The target is a tetratricopeptide repeat-containing protein from Nocardioides.

Target sequence: MALDRARAASSPVALDWDASLLHNIGMVHADAGDHEAALVAFEEALEARMRIGDPARTRVARWMVGWTLRLLGETERARDIQRALKDELDAIGEVDPYVDEELALLGG

Starting binder sequence: MEERIKELKEEIVETLRKMVKSAHPRFREKGEKRVKELAEADLSPEEWADLAHDVYLDIVGVKDLELYEKAIELLEEYEEAAEELEEANS

The predicted pose of the binder on its target:
């Protein structure tokens, strides 16, 4: 399957496929209500995104981790992530309404 | 070979559209825009494969892993067909 082949190659293209697959696996777990399994997959996807070094896609991976932590009740960890994302976006003059939405849900 | 490439492009676009519909609402608008961009692109087979891969990576939060796996398999088949066409034309 493409994930196994991508991981064995360790190329930037291979890491893109790995991260994308893991993100979608995590979403399947989240939709099924298994937020702990979702978190594991999203954290693996984040690790892959960090190795690739695409800041925009890495921020999406971080958002998914924060989102899942909120659903697990890990409010302080989730808030820390979303605040860090907000700070980064502010520094580059960008707005992500989904980060703002999560911060509102988390009490700022 | 050219007919196979055309068939694969159509299957890829259709599968990606289904993936977008199954995605988390946060990611649907971008996914829809990206799939439309791919469907309308007038590119060489290899350039189209590159765009298709990039579009695939932008469709996030897909809940149906069978669609996701089908899309990867179609992209791999397309890449092989595109390479064979390039070799035949060189």
């Amino acid at each position: 399957m493409a994930l196994d082949r991508a991981r064995a190659a360790s190329s930037p293209v291979a890491l893109d496929w790995d991260a994308s697959l893991l993100h979608n696996i995590g979403m399947v777990h989240a939709d099924a209500g298994d937020h702990e399994a979702a978190l594991v997959a999203f954290e693996e996807a984040l690790e892959a995104r960090m190795r690739i070094g695409d800041p925009a896609r890495t921020r999406v991976a971080r958002w998914m981790v924060g989102w899942t932590l909120r659903l697990l009740g890990e409010t302080e960890r989730a808030r820390d992530i979303q605040r860090a994302l907000k700070d980064e976006l502010d520094a580059i003059g960008e707005v992500d309404p989904y980060v703002d939405e999560e911060l509102a849900l988390l009490g700022g | 070979m050219e007919e196979r490439i055309k068939e694969l492009k159509e299957e890829i676009v259709e599968t990606l559209r289904k993936m977008v519909k199954s995605a988390h609402p946060r990611f649907r608008e971008k996914g829809e825009k990206r799939v439309k961009e791919l469907a309308e692109a007038d590119l060489s087979p290899e350039e189209w494969a590159d765009l298709a891969h990039d579009v695939y990576l932008d469709i996030v939060g897909v809940k149906d892993l069978e669609l996701y796996e089908k899309a990867i398999e179609l992209l791999e088949e397309y890449e092989e067909a595109a390479e064979e066409l390039e070799e035949a034309n060189s």

Every structure and outcome here comes from computation, and none from measurement.

The first variant combines D58W and V60S, and is flagged for a possible loss of predicted affinity. In the starting design, binder D58 on helix 3 forms a salt bridge with target R57, while binder V60, in the following loop, rests against target H23. Tryptophan removes the charge and adds bulk, and serine offers less nonpolar surface than valine. The variant cannot be placed reliably on the target, and either change could be responsible. The starting design stays.

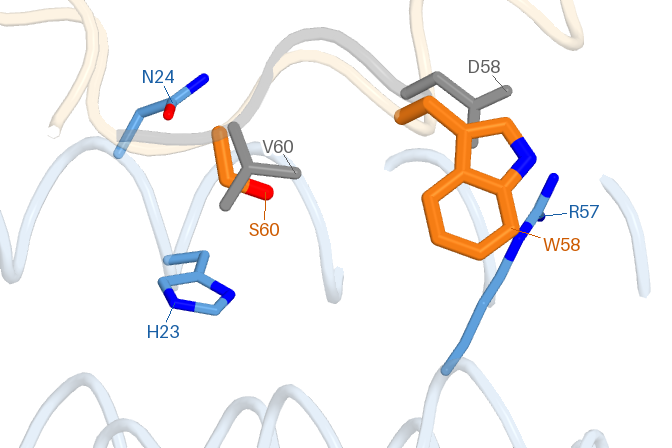
V60S and D58W near target H23, N24 and R57, with old side chains in gray, new ones in orange and target residues in blue. Only one of the repeated predictions is pictured each time, with dashes for its possible hydrogen bonds; the text counts only contacts that most of the models share.

If the binder is edited by V62A and Y68E, it is expected to bind about as strongly as before. Loop residue 62 loses its side-chain contact with target N24 but keeps its backbone hydrogen bond there. On helix 4, Y68 hydrogen-bonds to target S20 and the backbone of S20 and L21. Glutamate gives up those bonds, still touches L21 and N24, and hydrogen-bonds to N24. Binder Y56 also gains contact with target S20, so losses and gains may cancel. Neither replacement is kept.

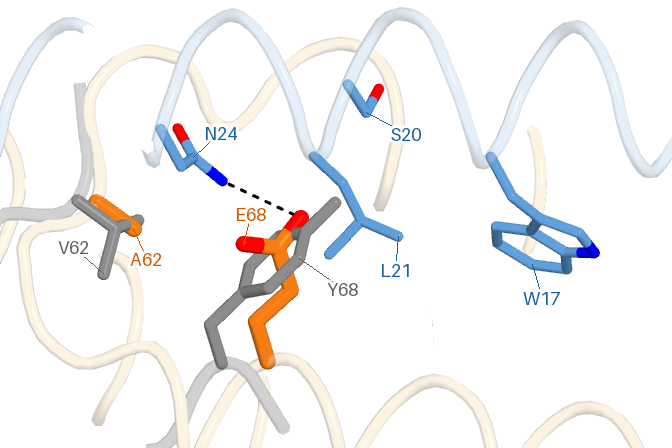
Y68E and V62A with target W17, S20, L21 and N24.

Benchmarked against the best design so far, the variant with R26L and L57R ranks lower for predicted binding and is dropped. Binder R26, on helix 2, lies against target W63 and Y98 and pairs with target D96, a salt bridge leucine cannot make. Binder L57, on helix 3, touches target D16 and R57, so an arginine there would meet a like charge as well as an opposite one. With no dependable model of the complex, repulsion remains only a possible explanation.

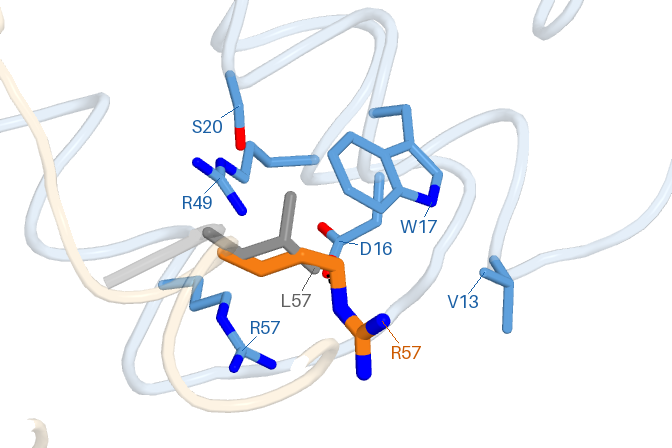
L57R among target V13, D16, W17, S20, R49 and R57.

The pair R26N and V62F draws a flag for a possible drop in predicted affinity, and is also discarded. Asparagine is short and neutral, a poor imitation of the arginine that reaches target W63, Y98 and D96. Phenylalanine puts a large ring where the binder's loop sits close to target N24. The binding position becomes uncertain, so lost reach and crowding cannot be told apart.

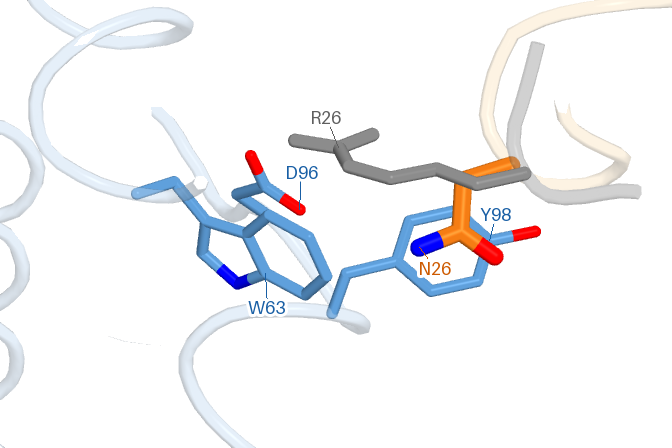
R26N beside target W63, D96 and Y98.

With L57S and E69A, the binder is predicted to hold the target about as well as before. Serine at binder position 57 keeps the contact with target D16, loses that with target R57, and gains a backbone hydrogen bond to target R49. Elsewhere, binder Y68 loses a hydrogen bond to target S20. Position 69 on helix 4 has no lasting contact in either form. A large nonpolar side chain therefore seems optional at 57, but the starting design remains in place.

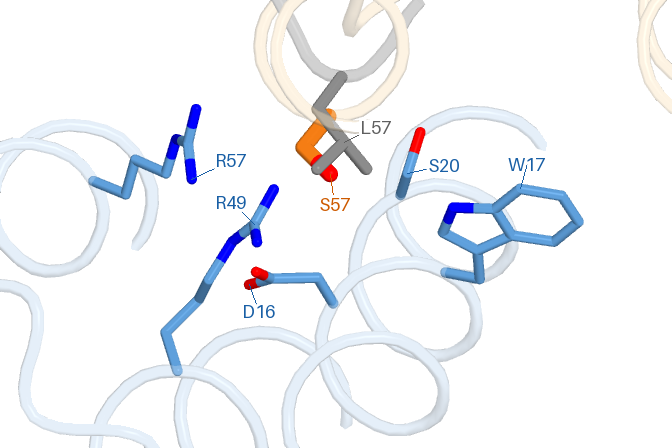
L57S with target D16, W17, S20, R49 and R57.

Set against the best design so far, R26I with K63R ranks lower for modelled binding. Isoleucine cannot reproduce the salt bridge from binder R26 to target D96. Binder K63, in the loop before helix 4, forms its own bridge with target D31, and arginine keeps that positive charge in a broader group. No trustworthy complex emerges to show which change matters, or whether the combination does. Both are left behind.

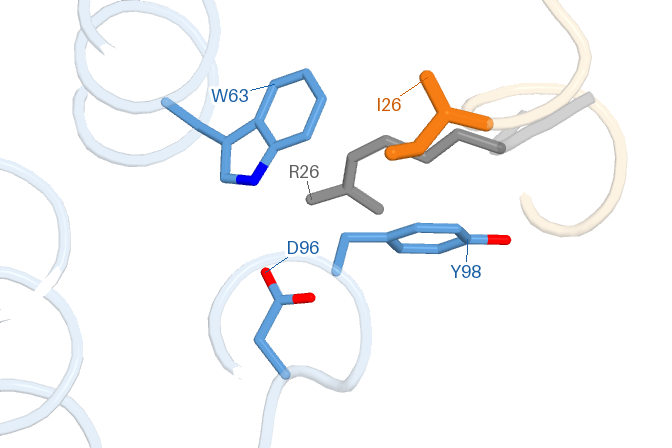
R26I near target W63, D96 and Y98.

R26E with E79R is flagged as a possible loss in computed affinity, and is not adopted. Glutamate at binder position 26 would face target D96 with a like charge, plausibly turning attraction into repulsion. Binder E79, on helix 4, has no regular contact with the target. That makes position 26 the likelier cause, although the variant has no reliable bound arrangement in which to check.

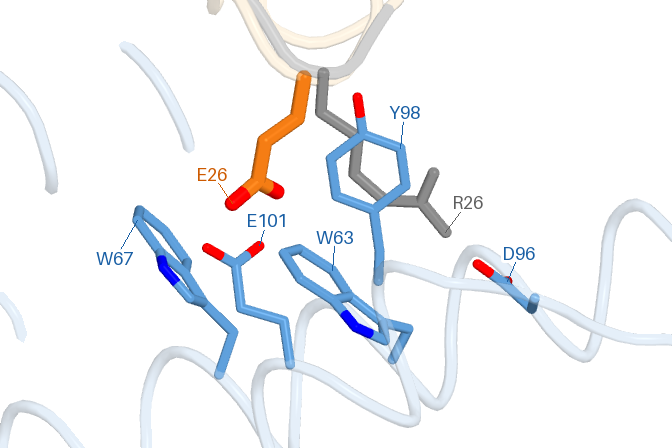
R26E, with the variant laid onto the earlier design's pose, near target W63, W67, D96, Y98 and E101.

If the binder's loop takes V62P and K63S, binding is expected to stay about the same. Proline still touches target N24 but, lacking an amide hydrogen, loses the backbone hydrogen bond. Serine only grazes target D31, and the salt bridge disappears. Meanwhile binder Y56 gains contact with target S20, and binder Y68 loses a hydrogen bond to it. The two loop bonds appear dispensable here, but the variant offers no advantage and is set aside.

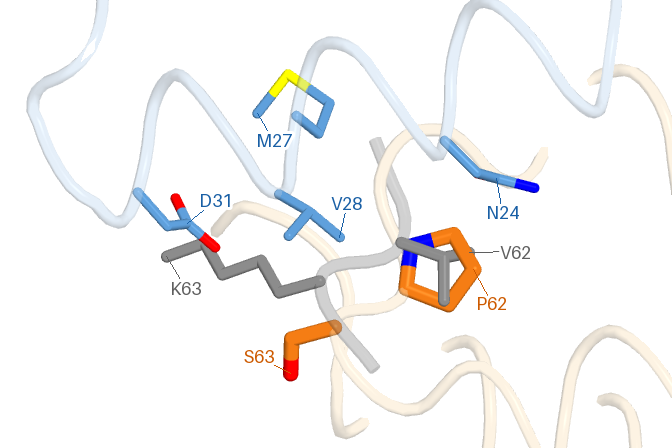
K63S and V62P with target N24, M27, V28 and D31.

Compared with the best design so far, the variant with I72V and L75F ranks far higher for predicted binding. Neither original residue on helix 4 touches the target consistently, whereas V72 and F75 both lie against target W17. A smaller side chain beside a new aromatic ring may make a better seat for the tryptophan, though neither replacement is tested alone.

The effects also spread. Binder H24 gains contacts with target W63 and W67, and binder Y56 hydrogen-bonds to target S20, while binder Y68 shifts from S20 toward W17. Both replacements are carried forward in the new best design so far.

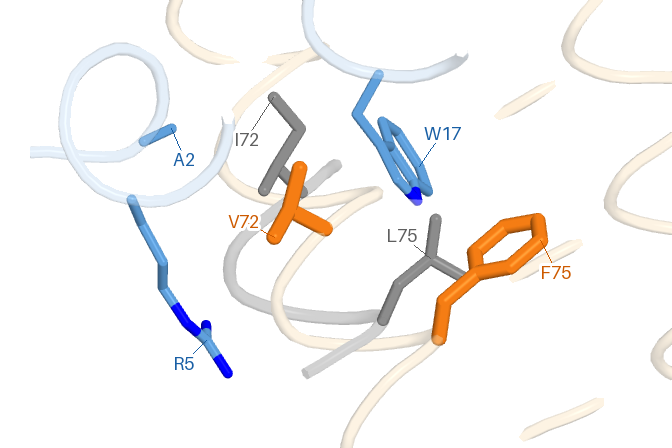
I72V and L75F with target A2, R5 and W17.

Adding G61S and Y68F raises a flag for a possible decline in predicted affinity. Loop position 61 keeps its backbone hydrogen bond to target N24. Binder Y68 now touches target A2, W17 and L21 and hydrogen-bonds to the W17 backbone. Phenylalanine touches W17, S20 and L21 but has no hydroxyl for that bond, and the hydrogen bond from binder Y56 to target S20 also goes. These losses, or the loop's loss of a flexible glycine, could explain the result. Neither change is retained.

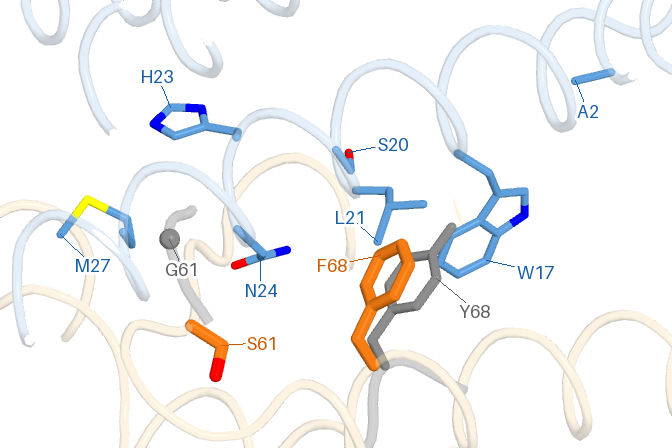
Y68F and G61S among target A2, W17, S20, L21, H23, N24 and M27.

If D58H and Y68E are introduced, the binder is predicted to bind much less strongly and has no well-defined position on the target. Histidine removes the negative charge facing target R57, and glutamate puts a charge where tyrosine meets target A2, W17 and L21. Y68E was tolerated earlier, with a different partner and before helix 4 changed. Suspicion thus leans toward position 58, whose replacement also accompanied a loss in the first variant. The best design so far stands.

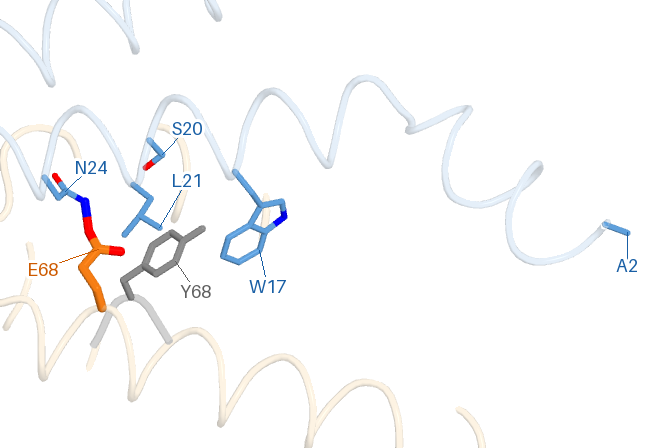
Y68E near target A2, W17, S20, L21 and N24.

Benchmarked against that design, G61S with A71V ranks far lower for predicted binding and is rejected. Serine keeps the backbone bond to target N24 and adds contact with target M27, while position 71 on helix 4 only brushes target W17 in either form. However, binder H24 loses contact with target W63, binder V60 with target V60, and binder K63 with target M27. Both variants containing G61S fare worse, which suggests that a side chain here disturbs the fit, though neither isolates it.

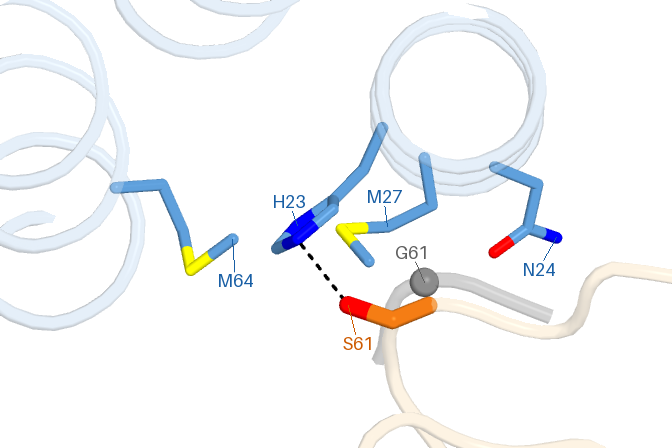
G61S with target H23, N24, M27 and M64.

H24F with Y68A is flagged for a possible large gain in predicted affinity. In the loop before helix 2, binder F24 touches the same target residues as histidine did: M27, W63, M64 and W67. A nonpolar ring probably suits these methionines and tryptophans better than a polar one.

Alanine at 68 gives up the tyrosine's contacts and only skims target N24, and binder Y56 loses its contacts with target S20. Evidently the tyrosine and these hydrogen bonds are not required here. The credit cannot be divided between the replacements, and both join the best design so far.

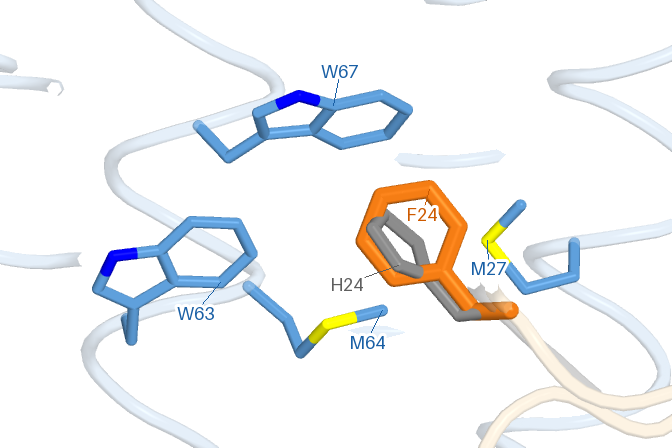
H24F against target M27, W63, M64 and W67.

If this binder receives S44D and H53V, it is expected to bind about equally well. Loop position 44 stays out of regular contact with the target. On helix 3, valine touches target W17 just as histidine does, suggesting that a compact nonpolar side chain can cover this part of the ring. The replacements are not taken up.

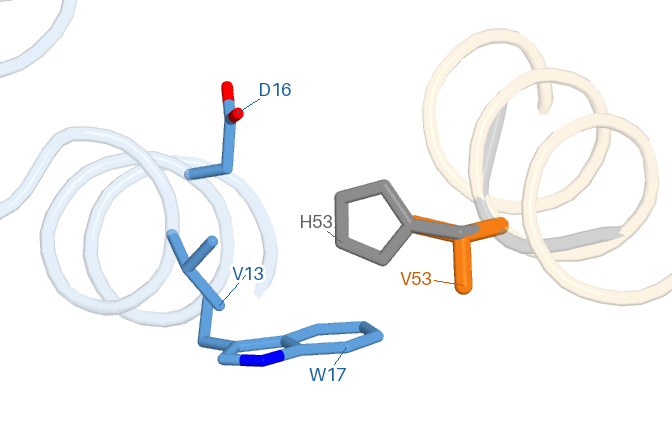
H53V beside target V13, D16 and W17.

Next to the best design so far, D54Y with E76Q ranks lower for modelled binding. Binder D54, on helix 3, holds target R57 through a salt bridge and a backbone hydrogen bond, whereas tyrosine hardly reaches it. Binder E76, on helix 4, pairs with target R5, and neutral glutamine loses that contact. Removing acids opposite arginines probably explains the decline, although their separate shares are unknown. Both acids stay.

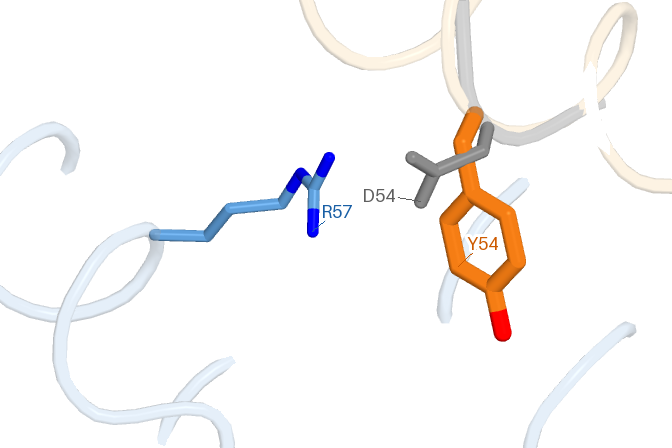
D54Y next to target R57.

R26I with E73H is flagged as probably leaving predicted affinity about unchanged, and is not kept. Isoleucine at binder position 26 still rests against target W63 and Y98, without the salt bridge to D96. Position 73 on helix 4 loses only a faint contact with target M1. R26I accompanied a loss earlier, so either its partner then, K63R, mattered or the improved interface can now spare the bridge.

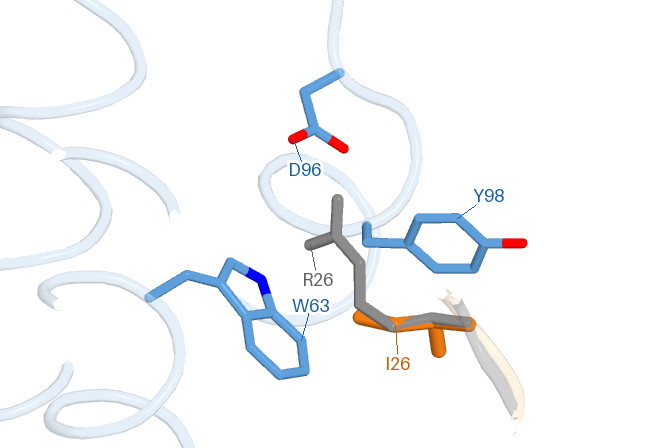
R26I with target W63, D96 and Y98.

The best design overall carries H24F, Y68A, I72V and L75F. Its modelled interface is confident, and its predicted binding is far better than that of the starting design.

Final binder sequence: MEERIKELKEEIVETLRKMVKSAFPRFREKGEKRVKELAEADLSPEEWADLAHDVYLDIVGVKDLELAEKAVELFEEYEEAAEELEEANS

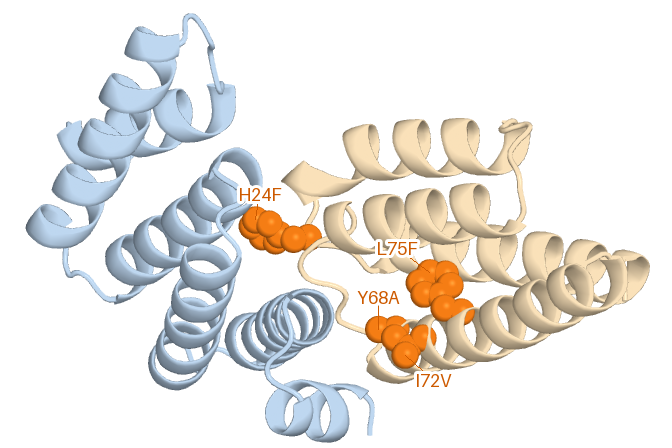
The whole final complex, with the target in pale blue, the binder in pale orange and side chains that differ from the start as orange spheres.

For this target, the predictions favor nonpolar cover over two patches. Binder F24 meets target M27, W63, M64 and W67, with binder F27 alongside on target V60 and M64. Binder V72 and F75 meet target W17, together with H53 and Y56. Each large gain came from a pair of replacements, so the support is for F24 with a small residue at 68, and V72 with F75.

The predictions also favor keeping acids at binder positions 54 and 58, facing target R57, and at 76, facing target R5. Glycine is the safer choice at binder position 61, whose backbone bonds to target N24. Arginine is a sound default at binder position 26, though isoleucine can preserve the contacts with target W63 and Y98 in the final design. Binder positions 53, 57, 62 and 63 each tolerated a smaller or similarly sized side chain.

The changes to avoid, all inferred from paired replacements, are removing those acids, adding bulk at binder positions 61 or 62, and placing like charges opposite target D96 or R57.